# Mutational analysis of a minibinder against acylphosphatase

Target, an acylphosphatase from the PVC group of bacteria: MPLVRRRYFFSGHVQGVGFRATCRHLAGGYQVLGHVRNLSDGRVELLAEGSSAEIDRLIEAIKSEMGHYIRETTVHDEPCGEPALTSFAIRL

Starting minibinder, 94 residues: GLSLFSPAERRRFRRLLRRGRRAVRRYVARGGSPRRFDVFVDVFLDRYAPPNGIDDPAASEAFYAAFLAALARRFDRARPRRLRRRRRRRRRRR

The two are predicted to dock like this:
Amino acid sequence: MPLVRRRYFFSGHVQGVGFRATCRHLAGGYQVLGHVRNLSDGRVELLAEGSSAEIDRLIEAIKSEMGHYIRETTVHDEPCGEPALTSFAIRL
Amino acid sequence: GLSLFSPAERRRFRRLLRRGRRAVRRYVARGGSPRRFDVFVDVFLDRYAPPNGIDDPAASEAFYAAFLAALARRFDRARPRRLRRRRRRRRRRR
């Protein structure tokens, strides 16, 4: 299956509510690598690499669980493979 | 390991651990759920370890993972073992 890499930005009341831990927990149910971290501007950044179907399922699960905190979601495609990813991790 | 952290990052890690251990004691005392423990730790870190603390991606991931693991070990040791539920079941005769 072709791998894609997408970078999501979530805005809203997304910090201080366990968003990163929820993302990492949900990511364990899908074949998605990447990371999640808080940004100094108040957003949460999520990098996801996997099939588009697996990434979409992860994002739907996140929105289902945390959607009431999310005001806006933006997404950008990126080239796969660099840097190589080995897990889905929280970064500070 | 500690080789991924600068001396300043190691000092910060130790300071956060002291504060975090006190928070875990309170979480245990209030009956905090094991299922929600990682959320508790994430909220703690959001309050006391704001973004932009560590630039290197490997060190940033290692800091988070090590901190969560250290607090999880404290949480597991502080929780009462549930041997007492078997005593209650043996005492209830109806």
């Amino acid at each position: 299956m072709p791998l894609v890499r997408r970078r999501y930005f979530f805005s809203g009341h997304v910090q201080g509510v366990g968003f990163r831990a929820t993302c990492r927990h949900l990511a364990g149910g899908y074949q998605v690598l990447g990371h999640v971290r808080n940004l100094s501007d108040g957003r949460v950044e999520l990098l996801a690499e996997g099939s588009s179907a697996e990434i979409d399922r992860l994002i739907e699960a996140i929105k289902s669980e945390m959607g009431h905190y999310i005001r806006e979601t933006t997404v950008h495609d990126e080239p796969c493979g660099e840097p190589a990813l080995t897990s889905f991790a929280i970064r500070l | 390991g500690l080789s991924l952290f600068s001396p300043a990052e190691r000092r910060r890690f130790r300071r956060l651990l002291r504060r975090g251990r006190r928070a875990v004691r309170r979480y245990v005392a209030r009956g905090g759920s094991p299922r929600r423990f990682d959320v508790f730790v994430d909220v703690f870190l959001d309050r006391y370890a704001p973004p932009n603390g560590i630039d290197d991606p490997a060190a940033s991931e290692a800091f988070y993972a090590a901190f969560l693991a250290a607090l999880a070990r404290r949480f597991d040791r502080a929780r009462p073992r549930r041997l007492r539920r078997r005593r209650r079941r043996r005492r209830r005769r109806r």

The site comprised the target's Gln15–Gly18 loop, the start of the following helix (Phe19–Thr22), the Asn38–Ser40 segment and the C-terminal stretch Ala89–Leu92. Binder helix 2 faced the loop and helix through Asp42, Val43 and Asp46. Pro51, in the next binder loop, lay against target Asn38–Ser40, while binder helix 3 met the C-terminal stretch through Pro57, Ser60, Glu61, Phe63 and Tyr64.

All structures and effects on binding were computed, not measured. Each mutant was made from and compared with the current lead, initially the starting design.

## 1. Asp42Ser + Pro51Leu

Asp42Ser + Pro51Leu gave a large predicted loss. Binder Asp42 had formed a salt bridge with target Arg20 and hydrogen bonds to the backbone of Arg20 and Ala21; the shorter, neutral serine only grazed them. Leu51 kept proline's contact with target Ser40 but not with Asn38 or Leu39. New binder contacts, from Asp46 to target Arg20 and from Asn52 to target Leu92, evidently did not compensate.

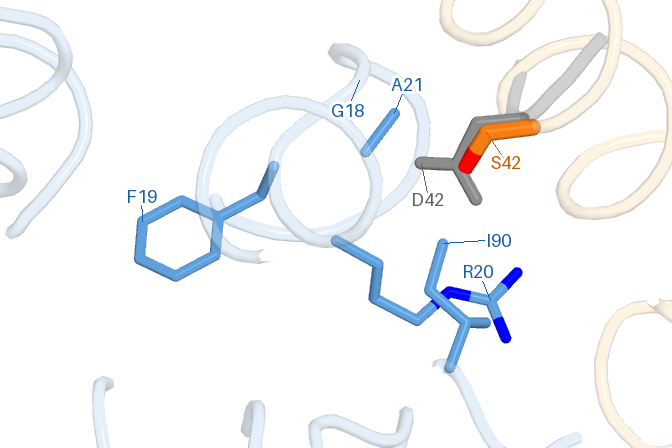
Asp42Ser near target Gly18–Ala21, with the old side chain gray, the new one orange and target residues blue. Dashes in these pictures mark polar contacts in a single prediction; the text goes by what most predictions agree on, which may be fewer bonds.

## 2. Leu45Phe + Asn52Asp + Tyr64Leu

Predicted affinity fell sharply with Leu45Phe + Asn52Asp + Tyr64Leu. Binder Tyr64 had spanned target Ile90 and Leu92, whereas leucine reached only Ile90. Phe45 now rested on Leu92, and Asp52 made no lasting contact. Target Arg20 gained a salt bridge to binder Asp46 but lost its hydrogen bond to the Asp42 backbone. Reduced hydrophobic cover at position 64 was one plausible cause.

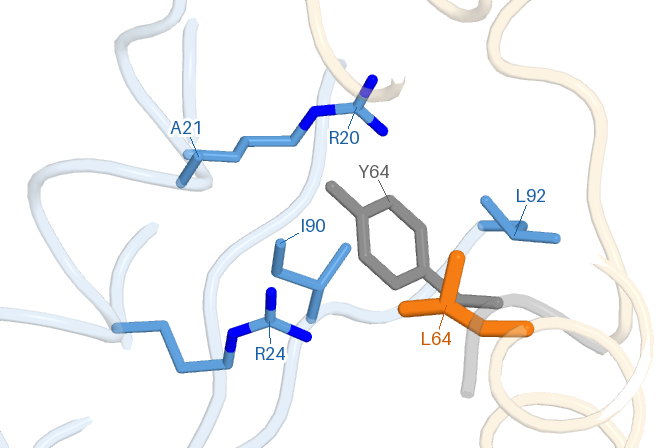
Tyr64Leu with target Arg20, Ile90 and Leu92.

## 3. Glu61Asp

The Glu61Asp mutant was a poorer predicted binder. On binder helix 3, aspartate preserved the salt bridge to target Arg91 and the contact with Ala89, but no longer packed against Arg91. Since the charge was unchanged, glutamate's extra methylene probably mattered by letting the side chain lie along the arginine.

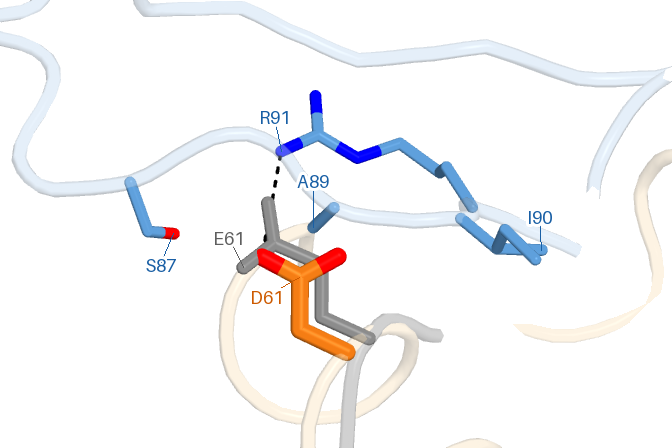
Glu61Asp beside target Ala89, Ile90 and Arg91.

## 4. Ser60Tyr

Ser60Tyr was computed to be strongly unfavorable. The serine, on binder helix 3, had sat against target Arg91 and hydrogen-bonded to the Leu92 backbone. The mutant could not be placed reliably on the target, so its contacts were unknown. A phenol ring was probably too bulky for this close approach to the target's main chain.

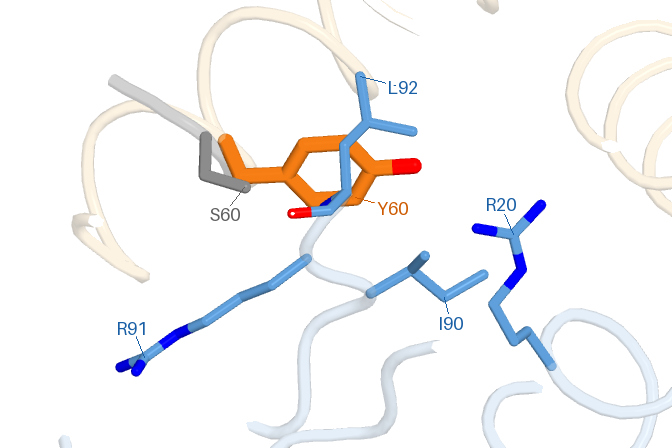
Ser60Tyr overlaid on the lead's pose, with target Arg20 and Ile90–Leu92.

## 5. Leu45Ala

Leu45Ala produced a large predicted loss. Both leucine and alanine at this helix 2 position only brushed target Arg20, and the contact that disappeared lay elsewhere, between binder Pro51 and target Ser40. The contacts did not explain so large an effect, although leucine may have supported the binder's own packing.

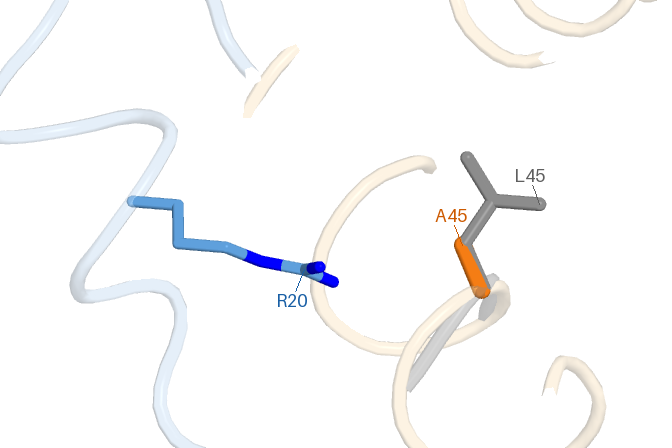
Leu45Ala next to target Arg20.

## 6. Asp46Thr + Ser60Met

With Asp46Thr + Ser60Met, predicted affinity fell. Binder Thr46 still touched target Gln15 and Gly16 and bonded to Asn38, but exchanged the hydrogen bond to the Gly16 backbone for one to Arg20. Met60, lacking a hydroxyl, stayed against target Arg91 without bonding to the Leu92 backbone. Binder Leu45 gained contact with Leu92, while Asp42 lost its bond to the target's Ala21 backbone. The lost main-chain bonds may have outweighed the additions.

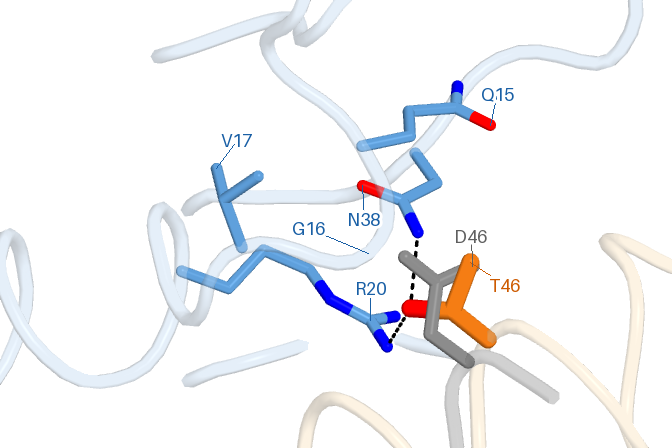
Asp46Thr among target Gln15, Gly16, Arg20 and Asn38.

## 7. Asp46Ser + Asp76Glu

Asp46Ser + Asp76Glu gave a predicted gain and became the current lead. Binder Ser46 gave up aspartate's packing against target Gln15 and Gly16, kept the hydrogen bonds to the Gly16 backbone and Asn38, and added one to Arg20. Position 76, on binder helix 3, had no persistent target contact with either acid. A small neutral hydroxyl may have suited this polar pocket so near the charged Asp42, although neither mutation was tested alone.

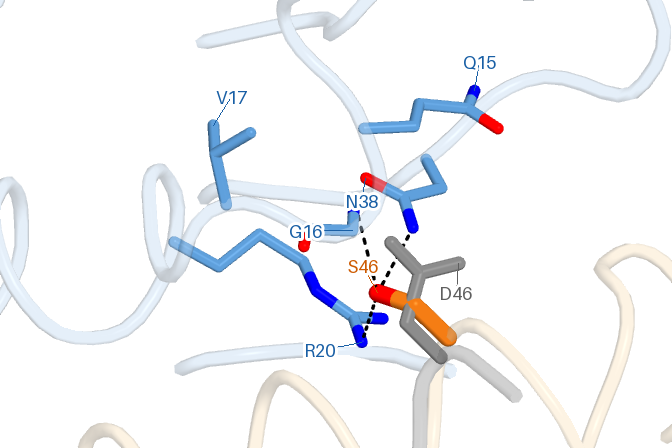
Asp46Ser among target Gln15, Gly16, Arg20 and Asn38.

## 8. Asp42Ile + Tyr64Met

Asp42Ile + Tyr64Met made a far poorer predicted binder, with no dependable model of the complex. Isoleucine could not reproduce the bonds from the Asp42 carboxylate to target Arg20 and Ala21. Methionine replaced the flat ring that had covered target Ile90 and Leu92 with a flexible chain. Either change could have been responsible.

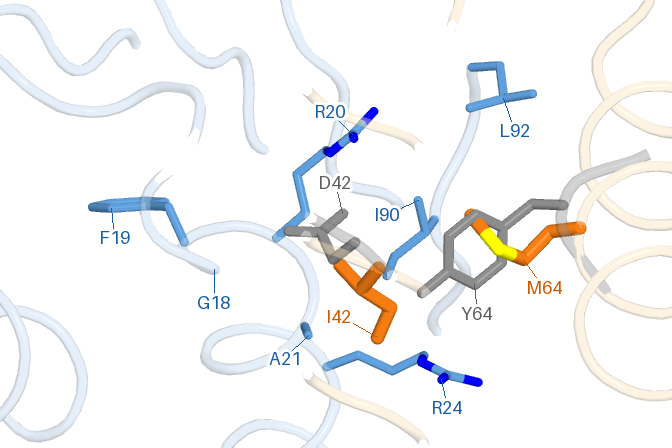
Asp42Ile + Tyr64Met superimposed on the lead's pose, with target Arg20, Ala21, Ile90 and Leu92.

## 9. Gly53Gln + Asp55Glu + Arg87Phe

Predicted affinity rose with Gly53Gln + Asp55Glu + Arg87Phe, and all three mutations were carried forward. Binder positions 53 and 55, in the loop, and 87, in helix 4, made no steady target contact before or after. Nearby, binder Asn52 acquired a hydrogen bond to target Arg37. This suggested a shift in the loop, but the contacts did not establish the source of the gain.

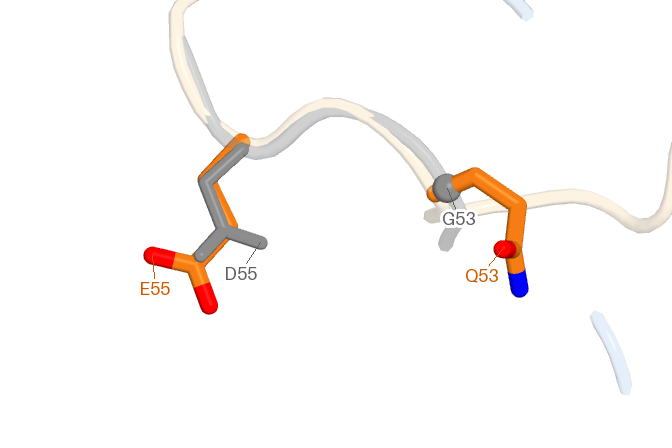
Gly53Gln + Asp55Glu, with no target residue near enough to be drawn.

## 10. Val43Ala + Asn52Leu + Glu61Arg

Val43Ala + Asn52Leu + Glu61Arg was computed to be highly unfavorable, and its binding geometry was uncertain. Alanine shortened a side chain that had rested on target Gly16 and Val17, and leucine lacked the amide of Asn52, which had bonded to target Arg37. Binder Arg61 reversed the charge facing target Arg91, plausibly turning a salt bridge into repulsion.

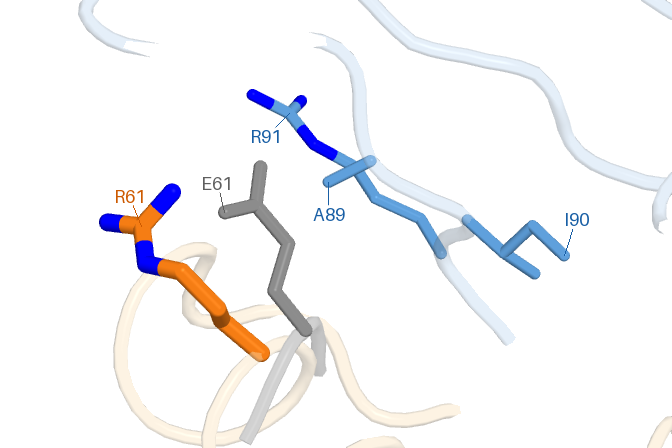
Glu61Arg overlaid on the lead's pose, beside target Ala89–Arg91.

## 11. Ser46Asp + Asn52Ile + Ser60Asp

Ser46Asp + Asn52Ile + Ser60Asp led to a predicted loss. Binder Asp46 and Asp60 formed salt bridges with target Arg20 and Arg91, respectively, while keeping the serines' hydrogen bonds to Asn38 and the Leu92 backbone. Ile52 lost the bond to target Arg37 and only skimmed Leu92, and binder Pro51 parted from target Leu39. The added ion pairs were insufficient, perhaps because carboxylates are costly to remove from water.

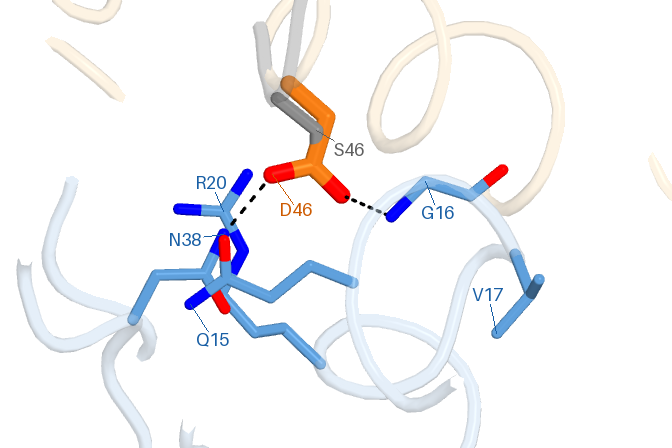
Ser46Asp with target Gly16, Arg20 and Asn38.

## 12. Asp42Asn + Ser60Pro + Glu61Pro

Predicted affinity dropped steeply for Asp42Asn + Ser60Pro + Glu61Pro, and no trustworthy pose emerged. The mutations removed the binder charges that had paired with target Arg20 and Arg91, along with the hydroxyl facing the Leu92 backbone. Consecutive prolines, which lack backbone amide hydrogens, probably also distorted binder helix 3.

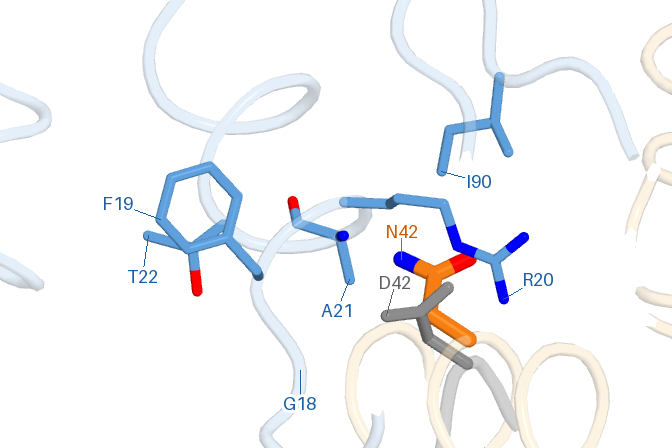
Asp42Asn laid onto the lead's pose, near target Gly18–Thr22.

## 13. Ser46Arg + Glu61Leu + Phe63Gln

A large predicted loss followed Ser46Arg + Glu61Leu + Phe63Gln, leaving the binder's placement unresolved. Arginine put a long, positive side chain where serine had bonded to target Arg20 and Asn38, likely causing crowding and repulsion. On binder helix 3, Leu61 could not form an ion pair with target Arg91, and Gln63 offered a polar amide where phenylalanine had met target Leu92.

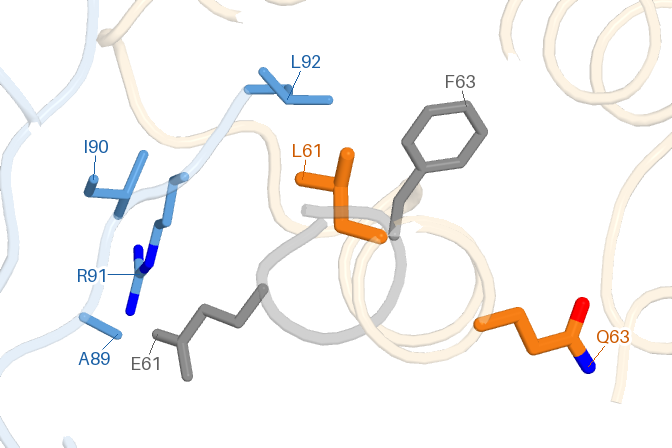
Glu61Leu + Phe63Gln superimposed on the lead's pose, with target Ala89–Leu92.

## 14. Arg81Pro

Arg81Pro left predicted affinity essentially unchanged and was not retained. Neither residue at this helix 4 position engaged the target consistently. Because proline usually disrupts helices, the result suggested that the interface depended little on this part of the binder.

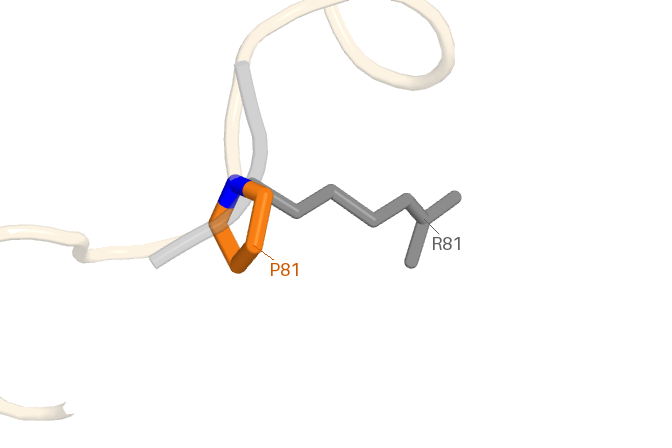
Arg81Pro, with no target residue within drawing range.

## 15. Asp42Leu + Val43Asn + Pro51Thr

The Asp42Leu + Val43Asn + Pro51Thr mutant was a much poorer predicted binder. Leu42 packed against target Arg20, Ala21 and Ile90, and its backbone still bonded to Arg20, but the carboxylate interactions were gone. Asn43 touched target Gly16 but not Val17, and Thr51 left the target's Asn38–Ser40 patch. Binder Asn52 also lost its bond to target Arg37, and Glu61 its packing against target Arg91, suggesting a general loosening.

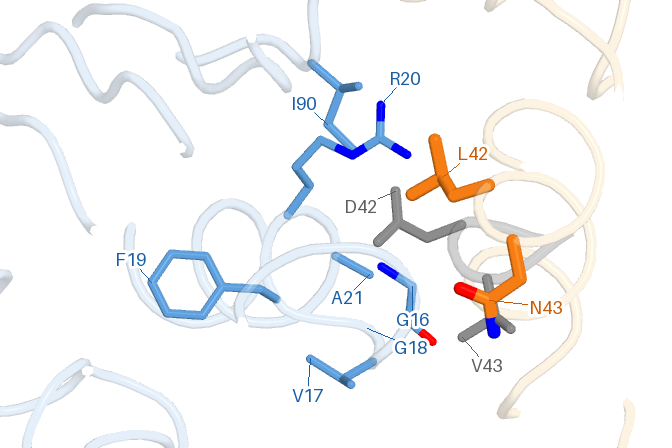
Asp42Leu + Val43Asn with target Gly16–Ala21 and Ile90.

## 16. Val43Thr + Glu61Tyr

Val43Thr + Glu61Tyr was computed to be unfavorable. Threonine, similar to valine in shape but more polar, made only glancing contact with target Gly16–Gly18. Binder Tyr61 spread over target His35 and Ala89–Arg91 and hydrogen-bonded to His35, at the expense of the Arg91 salt bridge. Its broader footprint apparently failed to offset the lost charge, the looser fit at position 43, or both.

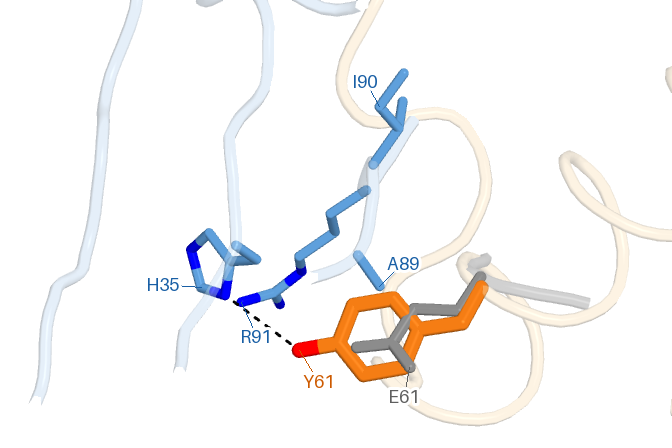
Glu61Tyr beside target His35 and Ala89–Arg91.

## 17. Asn52Gly

Asn52Gly yielded a better predicted binder, which became the current lead. The binder loop lost its hydrogen bond to target Arg37, and glycine made no stable contact in its place, so the contacts did not account for the gain. Glycine tolerates backbone angles that strain other residues and may have relaxed the loop next to Pro51.

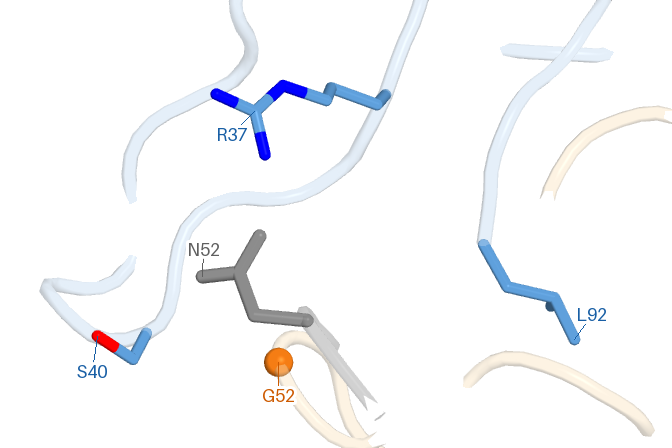
Asn52Gly with target Arg37, Ser40 and Leu92.

## 18. Tyr64Lys

Tyr64Lys caused a large fall in predicted affinity, and the complex could not be modelled with confidence. The binder's aromatic ring had lain across target Ile90 and Leu92. Lysine presumably covered these nonpolar side chains poorly, while bringing a positive charge near target Arg20, Arg24 and Arg91.

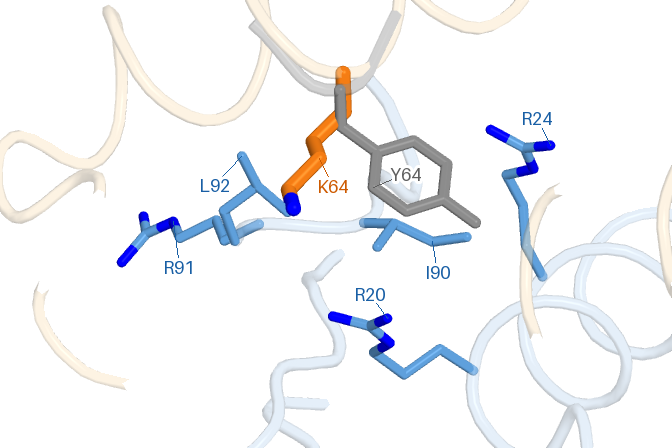
Tyr64Lys overlaid on the lead's pose, with target Arg20, Arg24 and Ile90–Leu92.

## 19. Glu61Leu + Phe63Gln

Glu61Leu + Phe63Gln resulted in a large predicted loss. Binder Leu61 still lay against target Arg91 but lacked the salt bridge and the Ala89 contact, and Gln63 disengaged from target Leu92. Although binder Ser46 gained a hydrogen bond to target Arg20, Asp42 lost its bonds to the Arg20 and Ala21 backbone, and Pro57 separated from Arg91. Changes on helix 3 thus appeared to unsettle helix 2 as well.

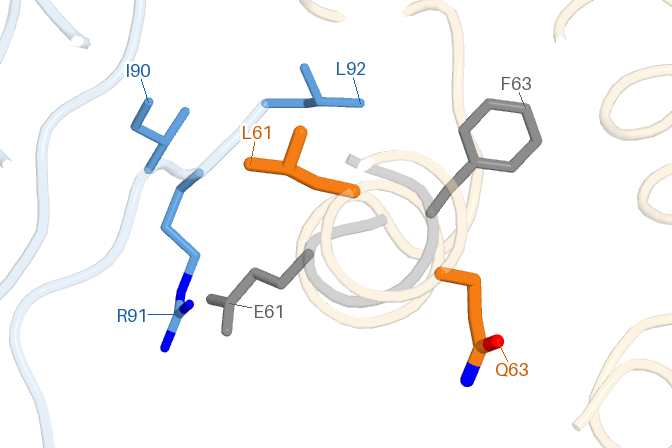
Glu61Leu + Phe63Gln with target Ile90–Leu92, the lead being laid onto the mutant's pose.

## Final design and requirements of the site

The best design, mutant 17, carried Asp46Ser + Asn52Gly + Gly53Gln + Asp55Glu + Asp76Glu + Arg87Phe. It was a far better predicted binder than the starting design, and its interface was modelled with confidence.

Final sequence: GLSLFSPAERRRFRRLLRRGRRAVRRYVARGGSPRRFDVFVDVFLSRYAPPGQIEDPAASEAFYAAFLAALARRFERARPRRLRRRFRRRRRRR

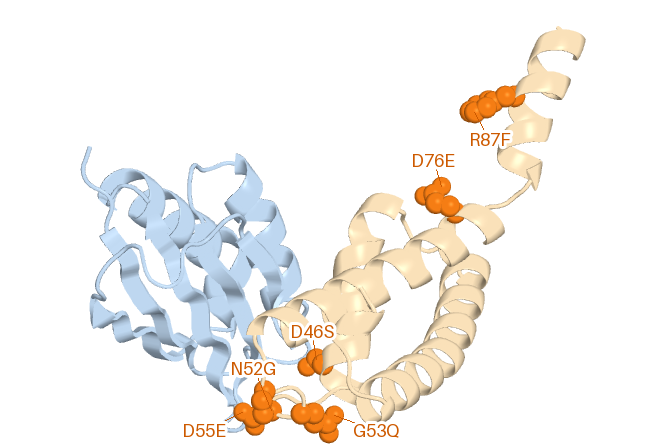
The final complex, with the target pale blue, the binder pale orange and side chains that differ from the start as orange spheres.

Of the mutated residues, only Ser46 contacted the target steadily. Binder Leu45 and Ala49 had also joined Phe63 and Tyr64 around target Leu92.

On binder helix 2, the predictions favored aspartate at 42, pairing with target Arg20 and bonding to the backbone at the start of its helix. They also favored valine at 43 against target Val17, leucine over alanine at 45, and a small hydroxyl at 46 for target Gly16 and Asn38. In the binder loop, the preferred arrangement was Pro51 against target Asn38–Ser40, followed by glycine. On helix 3, it was serine at 60 for the target's Leu92 backbone, glutamate at 61 for target Arg91, and aromatic rings at 63 and 64 over the target's hydrophobic C-terminus. Single mutations supported the preferences at 45, 52, 60, 61 and 64; the others were inferred from combined mutations.

The predictions argued against removing the charge at binder position 42, shortening or neutralizing Glu61, adding bulk at 60, and placing positive side chains opposite the target's arginines. They favored keeping the original charge pairs and hydrophobic packing intact over trading them for new contacts.